A minibinder for a Legionella acetyltransferase

The target is a GNAT-family acetyltransferase from Legionella, or possibly one domain of it. Its site combines a helical face, running from Lys92 to Val103, with Tyr124 and Met125 on another helix and an extended stretch from Leu148 to Tyr154. All structures and binding outcomes here are computed, and none is measured in an assay.

Target sequence: MIPRRAHTTDINIINTLIRESKGHWGYTETFLDEFMKQWGIKEHYIHTNEVVLLEKEKELISLFAFKINEEQLPELDLFFVHRNQIGKGIGKIMWQHVMHYAVEQNWTEFKIIADPHAEQFYQYMGAKNIGVFESFPGRFVPAMMFQLPHLDGYANA

Starting binder: MEDLEVIVKRTDDEKDDDPKKRHKYLIMVSNKKGNNYALVAKNVKIAEVEEIVKKAVEEFLKRLQ

Structure prediction before any mutation:
């Protein structure tokens, strides 16, 4: 399975994956409608951020996205696995691609604003809770940090 | 007691097998209980990777305490 960068022609399949993945966690249709209205992916997002797709047999099975947030920090903004792939280890495989991307960018850390249903997955991968983020008025979700320390072969003499 | 998994991946796209060249490696250590640790080793020769893996495992074990 080889990842690829998203194009604007992928917007509909991306938003379908996002909605269906959140629906699997048991969110109501009303919540999903409002979530997609606020956070659904549009053309500008694809042009300004890194959106990476994982496909199997021409079917979208997972995606992630990084952005540079308002604090000028890298942030893993999207991380989804298709509901028909849950329990098949795709999350861990996709995390390896997240790690590869972060390494290519020379990042030593990145922030995660996590759906509460995903917090344990990120903790399992090594991220730490650092607080909360207000995703909607009065709704708080975990804020997390993933540390990726660098060792420079030239740094010790 | 518990099995450890260590993954070492060379992360540059260079097709170069010269052992004197320096590369970037991603090193990941995990166990079956879900603990994970990762580190990037940059500007290192293949011969230096073994010692860096030892350091990564040592840090992983320290964090379990």
């Amino acid at each position: 399975m080889i990842p690829r960068r998203a194009h604007t022609t992928d917007i509909n399949i991306i938003n379908t994956l996002i909605r269906e993945s959140k629906g699997h966690w048991g969110y109501t249709e009303t919540f999903l409608d409002e979530f997609m209205k606020q956070w659904g992916i549009k053309e500008h997002y694809i042009h300004t951020n890194e959106v990476v797709l994982l496909e199997k047999e021409k079917e979208l099975i997972s995606l992630f996205a990084f952005k540079i947030n308002e604090e000028q920090l890298p942030e893993l903004d999207l991380f989804f696995v298709h509901r028909n792939q849950i329990g098949k280890g795709i999350g861990k495989i996709m995390w390896q691609h997240v790690m590869h991307y972060a390494v290519e960018q020379n990042w030593t850390e990145f922030k995660i604003i996590a759906d509460p249903h995903a917090e344990q997955f990120y903790q399992y991968m090594g991220a730490k809770n650092i607080g909360v983020f207000e995703s909607f008025p009065g709704r708080f979700v975990p804020a997390m940090m993933f540390q990726l320390p660098h060792l420079d072969g030239y740094a010790n003499a | 007691m518990e099995d450890l998994e260590v993954i070492v991946k060379r992360t540059d796209d260079e097709k170069d097998d010269d052992p004197k060249k320096r590369h970037k490696y991603l090193i990941m250590v995990s166990n079956k209980k879900g603990n994970n640790y990762a580190l990037v080793a940059k500007n290192v020769k293949i011969a230096e990777v073994e010692e860096i893996v030892k350091k990564a495992v040592e840090e992983f074990l320290k964090r379990l305490q």

The binder has 65 residues, so any higher residue number belongs to the target. At the start, its third strand pairs with the target's extended stretch through the backbones of Val40 and Lys42, while its first two strands face the helices. Each step mutates the working design, meaning the best so far, and is compared with it.

Step 1 combines R22F, L26Q and K32L. The binder's Arg22 lies against Tyr154, Leu26 rests on Met99 and Val103, and Lys32 has no lasting contact. As long as this trio is included, the binder is predicted to underperform the working design badly, and it finds no reliable placement. A polar glutamine on a greasy patch is a plausible cause, though the mutations cannot be separated.

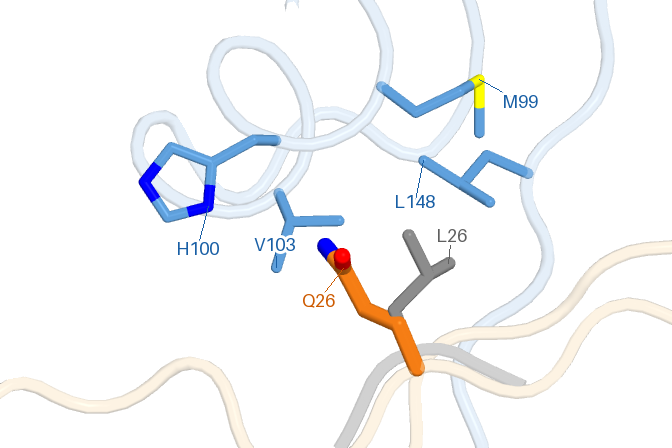
L26Q near target Met99, His100, Val103 and Leu148, overlaid on the earlier pose, with the old side chain gray, the new one orange and the target's residues blue. Throughout, dashed lines are the polar contacts of just the one model drawn; the text counts only contacts that most of the models share.

Step 2 is T11V, in a binder loop where threonine leans on the target's Val103. The variant is predicted to bind more strongly, and it becomes the working design. Valine keeps that contact and the binder's Met28 settles against Gln96 and Met99, although Asn36 loses a hydrogen bond to the Tyr124 backbone and Tyr37 leaves Pro149. Swapping a hydroxyl for a methyl preserves the shape and presumably suits a nonpolar neighbor better.

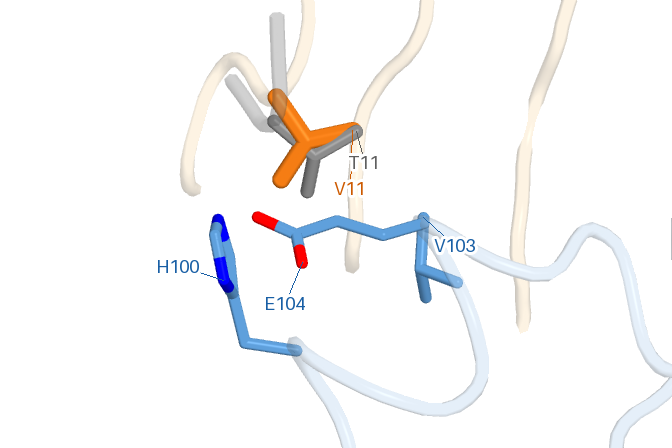
T11V beside target His100, Val103 and Glu104.

Step 3, R22W, replaces the loop arginine lying against the target's Tyr154. If it were made, predicted binding would be severely compromised. Yet tryptophan still meets Tyr154, the binder's Asn36 regains its bond to Tyr124, and Leu39 reaches Pro149. These contacts do not explain the loss.

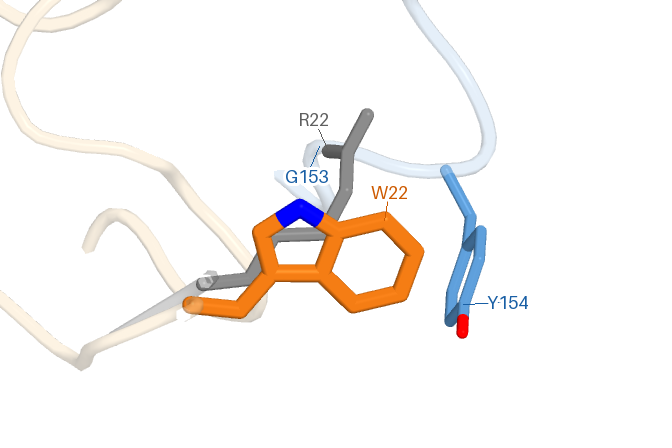
R22W with target Gly153 and Tyr154.

Step 4 makes N36S, L39I and A41V along the third strand. Asn36 shares a backbone hydrogen bond with the target's Tyr124 and touches Met125, Leu39 sits against Leu151, and Ala41 only grazes it. Introduce these and what you get is a decline in predicted binding. Ser36 keeps the asparagine's contacts, Ile39 shifts to Pro149 and Val41 takes up Leu151, but the binder's Lys24 and Val40 both lose Val103. The new branched side chains may tilt the sheet away from the helix.

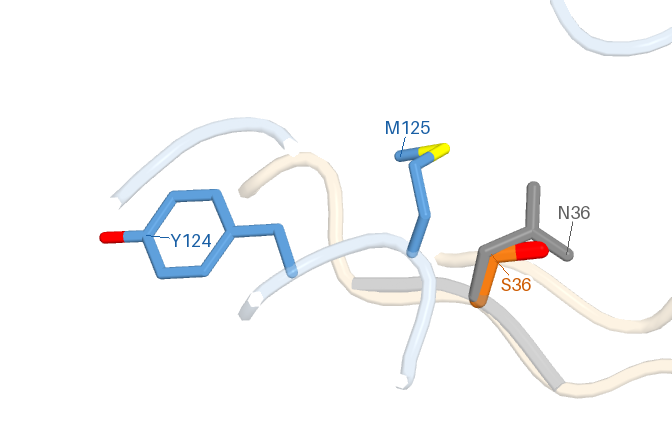
N36S next to target Tyr124 and Met125.

Step 5 is K24E, on the second strand, where lysine lies along the target's Val103 and hydrogen bonds to its backbone. Set against the working design, the variant's computed binding is judged far worse. Glutamate hardly reaches Val103, and despite some new contacts along the third strand, the binder's Met28 leaves Gln96 and Met99 and Lys42 leaves Asp152. A carboxylate is likely a poor neighbor for a nonpolar side chain and a backbone carbonyl.

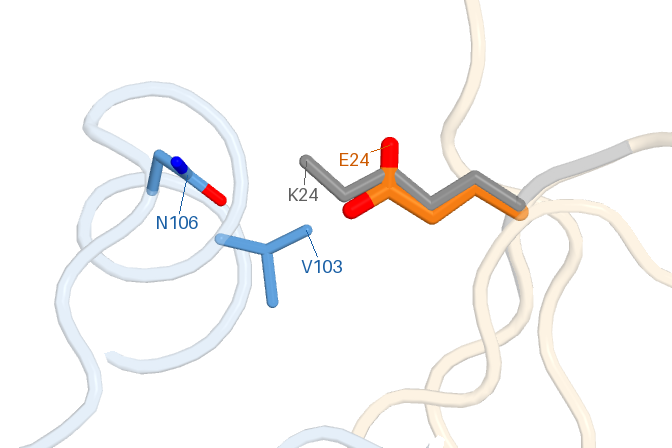
K24E near target Val103 and Asn106.

Step 6, K9R, changes a first-strand lysine that just brushes the target's His100. It yields a binder expected to grip the target less firmly than the working design. Arginine skims Gln96 and His100 without engaging either, and nothing in the contacts accounts for the drop.

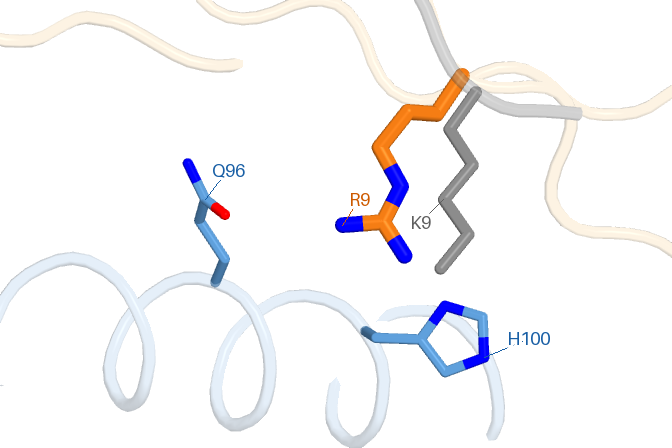
K9R alongside target Gln96 and His100.

Step 7 brings together R22E, K24R and S30Q. Arg22 rests on the target's Tyr154, Lys24 meets the side chain and backbone of Val103, and Ser30 hydrogen bonds to Lys92. With all three included, the binder is predicted to fall far short of the working design. Gln30 keeps its bond and also lies along Lys92, but Arg24 retains only the backbone bond and Glu22 has no stable partner. Losing cover over Tyr154 and Val103 may be the cost, with no single mutation isolated.

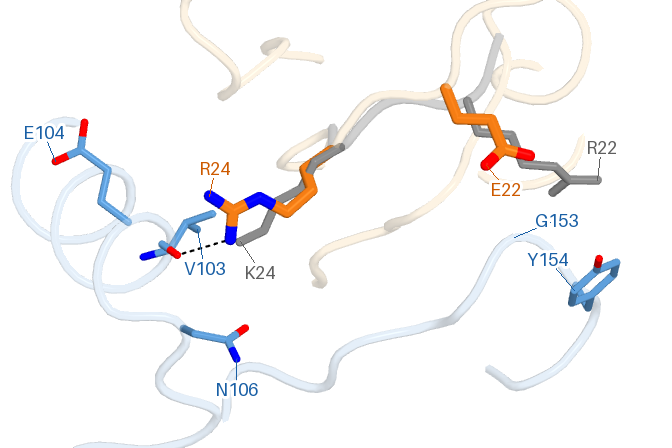
K24R and R22E with target Val103, Glu104, Asn106, Gly153 and Tyr154.

Step 8 tries K24G, L26F and N43I. Lys24 and Leu26 both cover the target's Val103, Leu26 also meets Met99, and Asn43 hydrogen bonds to Asp152 while touching Tyr154. This variant is expected to bind much less strongly, and its position on the target becomes uncertain. Glycine removes a side chain and can loosen a strand, phenylalanine may crowd the helix, and isoleucine has no polar group for the aspartate. Any of these could contribute.

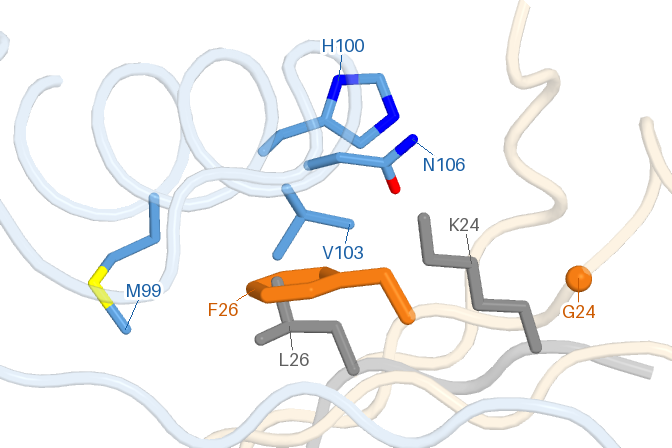
L26F and K24G facing target Met99, His100, Val103 and Asn106.

Step 9 is N36F, at the asparagine that touches the target's Met125 and pairs through its backbone with Tyr124. With this mutation, modelled binding is improved, so it joins the working design. Phenylalanine keeps both interactions and extends to Trp95 and Met99. The binder's Ala38 now meets Met99 and Leu39 meets Pro149, while Lys24 loses its bond to Val103 and Val40 slips off that residue. The ring seems to fill a hydrophobic hollow between the helices that asparagine and serine leave open.

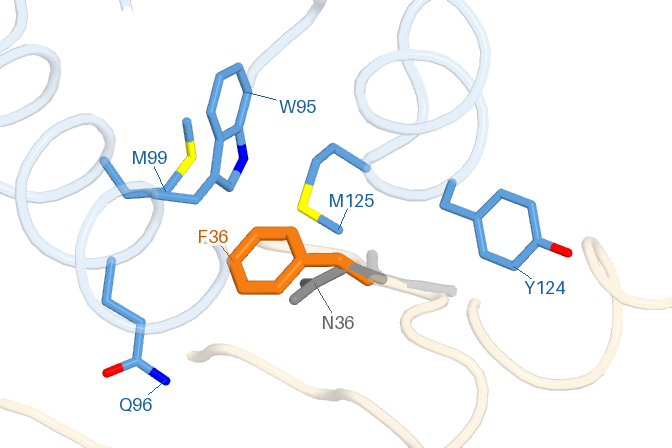
N36F among target Trp95, Gln96, Met99, Tyr124 and Met125.

Step 10 tests R22F alone, again at the arginine beside the target's Tyr154. Introduce it and there is essentially no shift in predicted binding, so arginine stays. Phenylalanine holds the same contact, and the binder's Lys9 closes on His100. Apparently this position needs no positive charge, and the mutation is unlikely to explain step 1 by itself. Why tryptophan fares differently, in an earlier background, remains unclear.

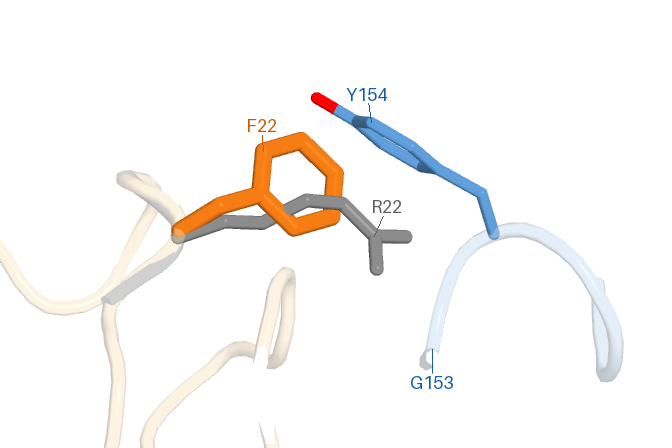
R22F with target Gly153 and Tyr154.

Step 11 combines R22Y, A38D and I52L. Arg22 contacts the target's Tyr154, Ala38 sits against Met99, and Ile52, on the binder's helix, grazes Leu151. The variant's modelled binding comes out far worse than the working design's, with no dependable pose. Burying an aspartate against methionine is the natural suspect, but it is not tested alone.

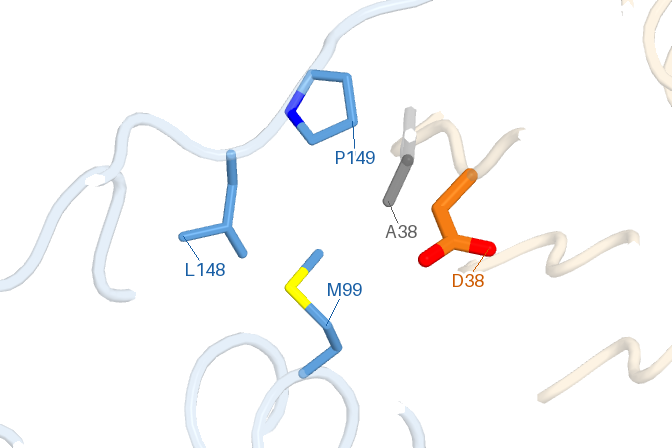
A38D near target Met99, Leu148 and Pro149.

Step 12 makes N35Y, Y37F and A47G. Asn35 scarcely meets the target's Tyr124, Tyr37 lies against Pro149, and Ala47, in the helix, has no regular partner. Together they yield a binder predicted to grip more firmly, and all three are carried forward. Tyr35 now rests on Tyr124, Phe37 keeps Pro149, and Gly47 stays clear of the target. The binder's Leu26 adds His100, while Ser30 loses its bond to Lys92. The new aromatic pairing is an attractive explanation, though the credit belongs to the set.

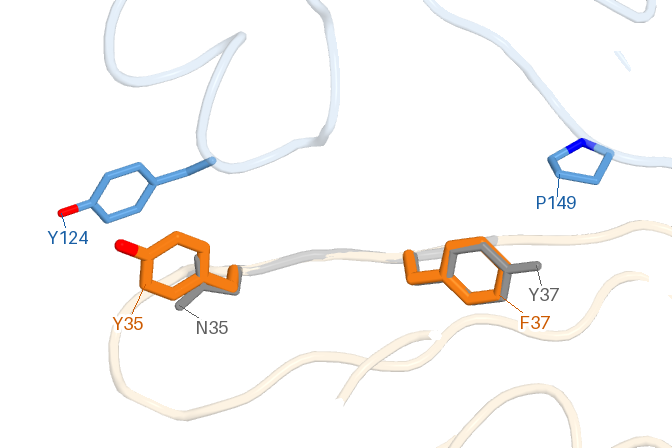
Y37F and N35Y with target Tyr124 and Pro149.

Step 13 is K24L, at a lysine that by now hydrogen bonds to the target's Asn106. With leucine included, the binder is expected to track the working design closely, and lysine is kept. Leucine trades that bond for contact with Val103, and the binder's Lys9, Val40 and Ile52 close on His100, Val103 and Leu151, respectively. The exchange looks even, which suggests that the trouble with glutamate is gaining a negative charge more than losing a positive one.

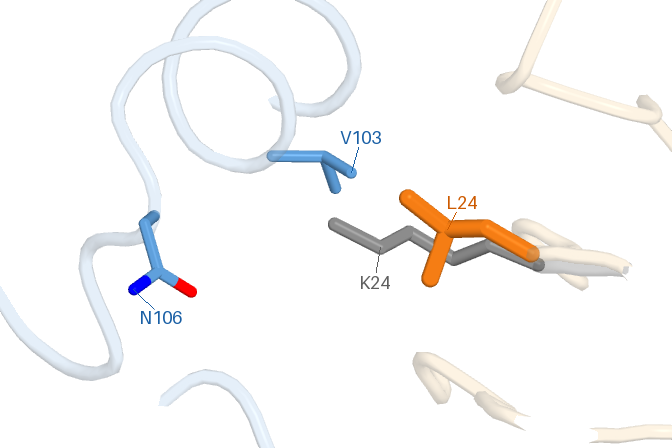
K24L near target Val103 and Asn106.

Step 14, K9Q, returns to the lysine skimming the target's His100. This variant is predicted to bind about as strongly, and the working design is unchanged. Glutamine is just as marginal a contact, and the binder's Val11 loses touch with His100. The position seems to contribute little directly.

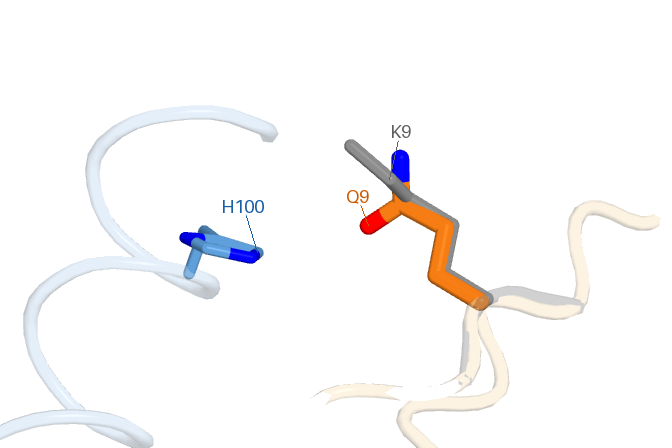
K9Q beside target His100.

Step 15 applies M28L, G34S and L39V. Met28 lies across the target's Gln96 and Met99, Gly34 grazes Tyr124 and Met125, and Leu39 spans Pro149 and Leu151. If these were made, computed binding would be heavily compromised. Leu28 keeps both partners, Ser34 only brushes Tyr124, and Val39 holds only Leu151. The binder gains contacts at Val103 and Asn156, but its Glu5 loses a salt bridge with Lys92, Leu26 leaves His100 and Ala38 leaves Met99. The sheet may be reseating less snugly, though which mutation drives that is unknown.

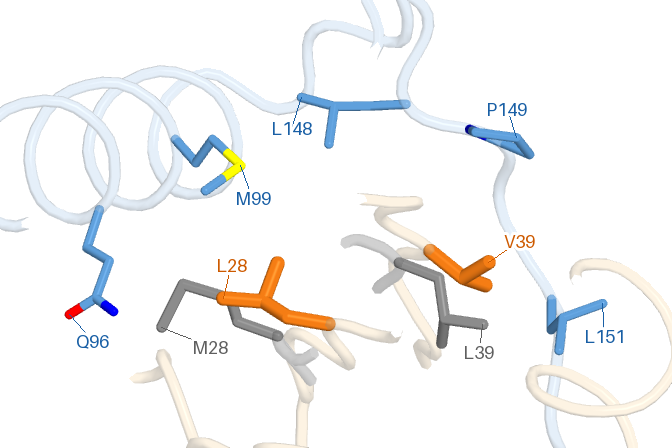
L39V and M28L with target Gln96, Met99, Leu148, Pro149 and Leu151.

Step 16 introduces E5Y, S30T and Y35E. Glu5 forms the salt bridge with the target's Lys92, Ser30 lightly touches that lysine, and Tyr35 rests on Tyr124. What you get is a steep decline in predicted binding, and no trustworthy placement. Removing a charge pair and an aromatic contact together may leave this end of the interface poorly anchored.

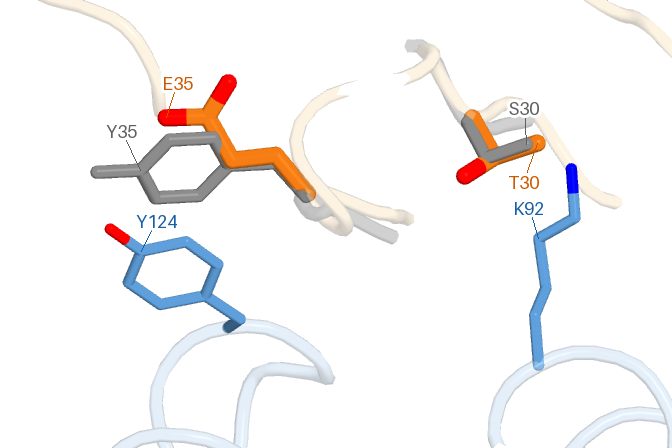
Y35E and S30T near target Lys92 and Tyr124, overlaid on the earlier pose.

The best design overall comes from step 12 and carries T11V, N35Y, N36F, Y37F and A47G. It is predicted to bind far better than the starting design, with a confidently modelled interface.

Final binder: MEDLEVIVKRVDDEKDDDPKKRHKYLIMVSNKKGYFFALVAKNVKIGEVEEIVKKAVEEFLKRLQ

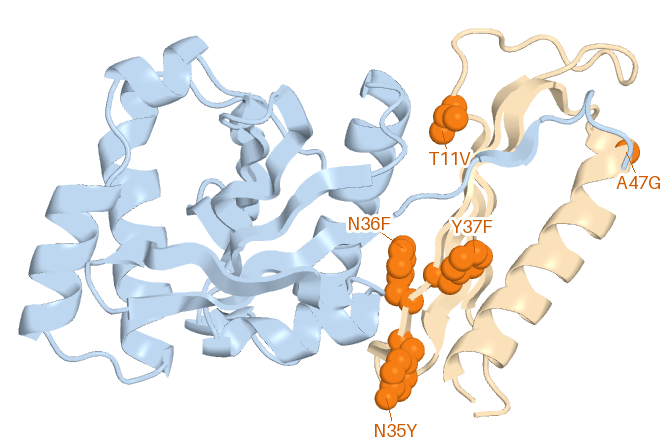
The whole final complex, with the target pale blue, the binder pale orange and the side chains that differ from the start as orange spheres.

For this target, the predictions favor a binder strand that pairs with Pro149 to Gly153 through positions 40 and 42, next to a nonpolar surface covering the helices. The clearest preferences, each shown by a single mutation, are phenylalanine at binder position 36, against Trp95, Met99 and Met125, and valine at 11, against Val103. Aromatics at 35 and 37, meeting Tyr124 and Pro149, are favored as part of a group. The binder's Leu26, Met28, Ala38 and Leu39 complete the nonpolar surface, while Glu5 and Asn43 supply polar partners for Lys92 and Asp152. These are worth keeping, although they are only ever changed in company.

The edges allow some choice: arginine or phenylalanine at 22, lysine or leucine at 24, and lysine or glutamine at 9. The predictions argue against tryptophan at 22, glutamate at 24 and arginine at 9, and less directly against polar or acidic side chains facing Met99 and Tyr124.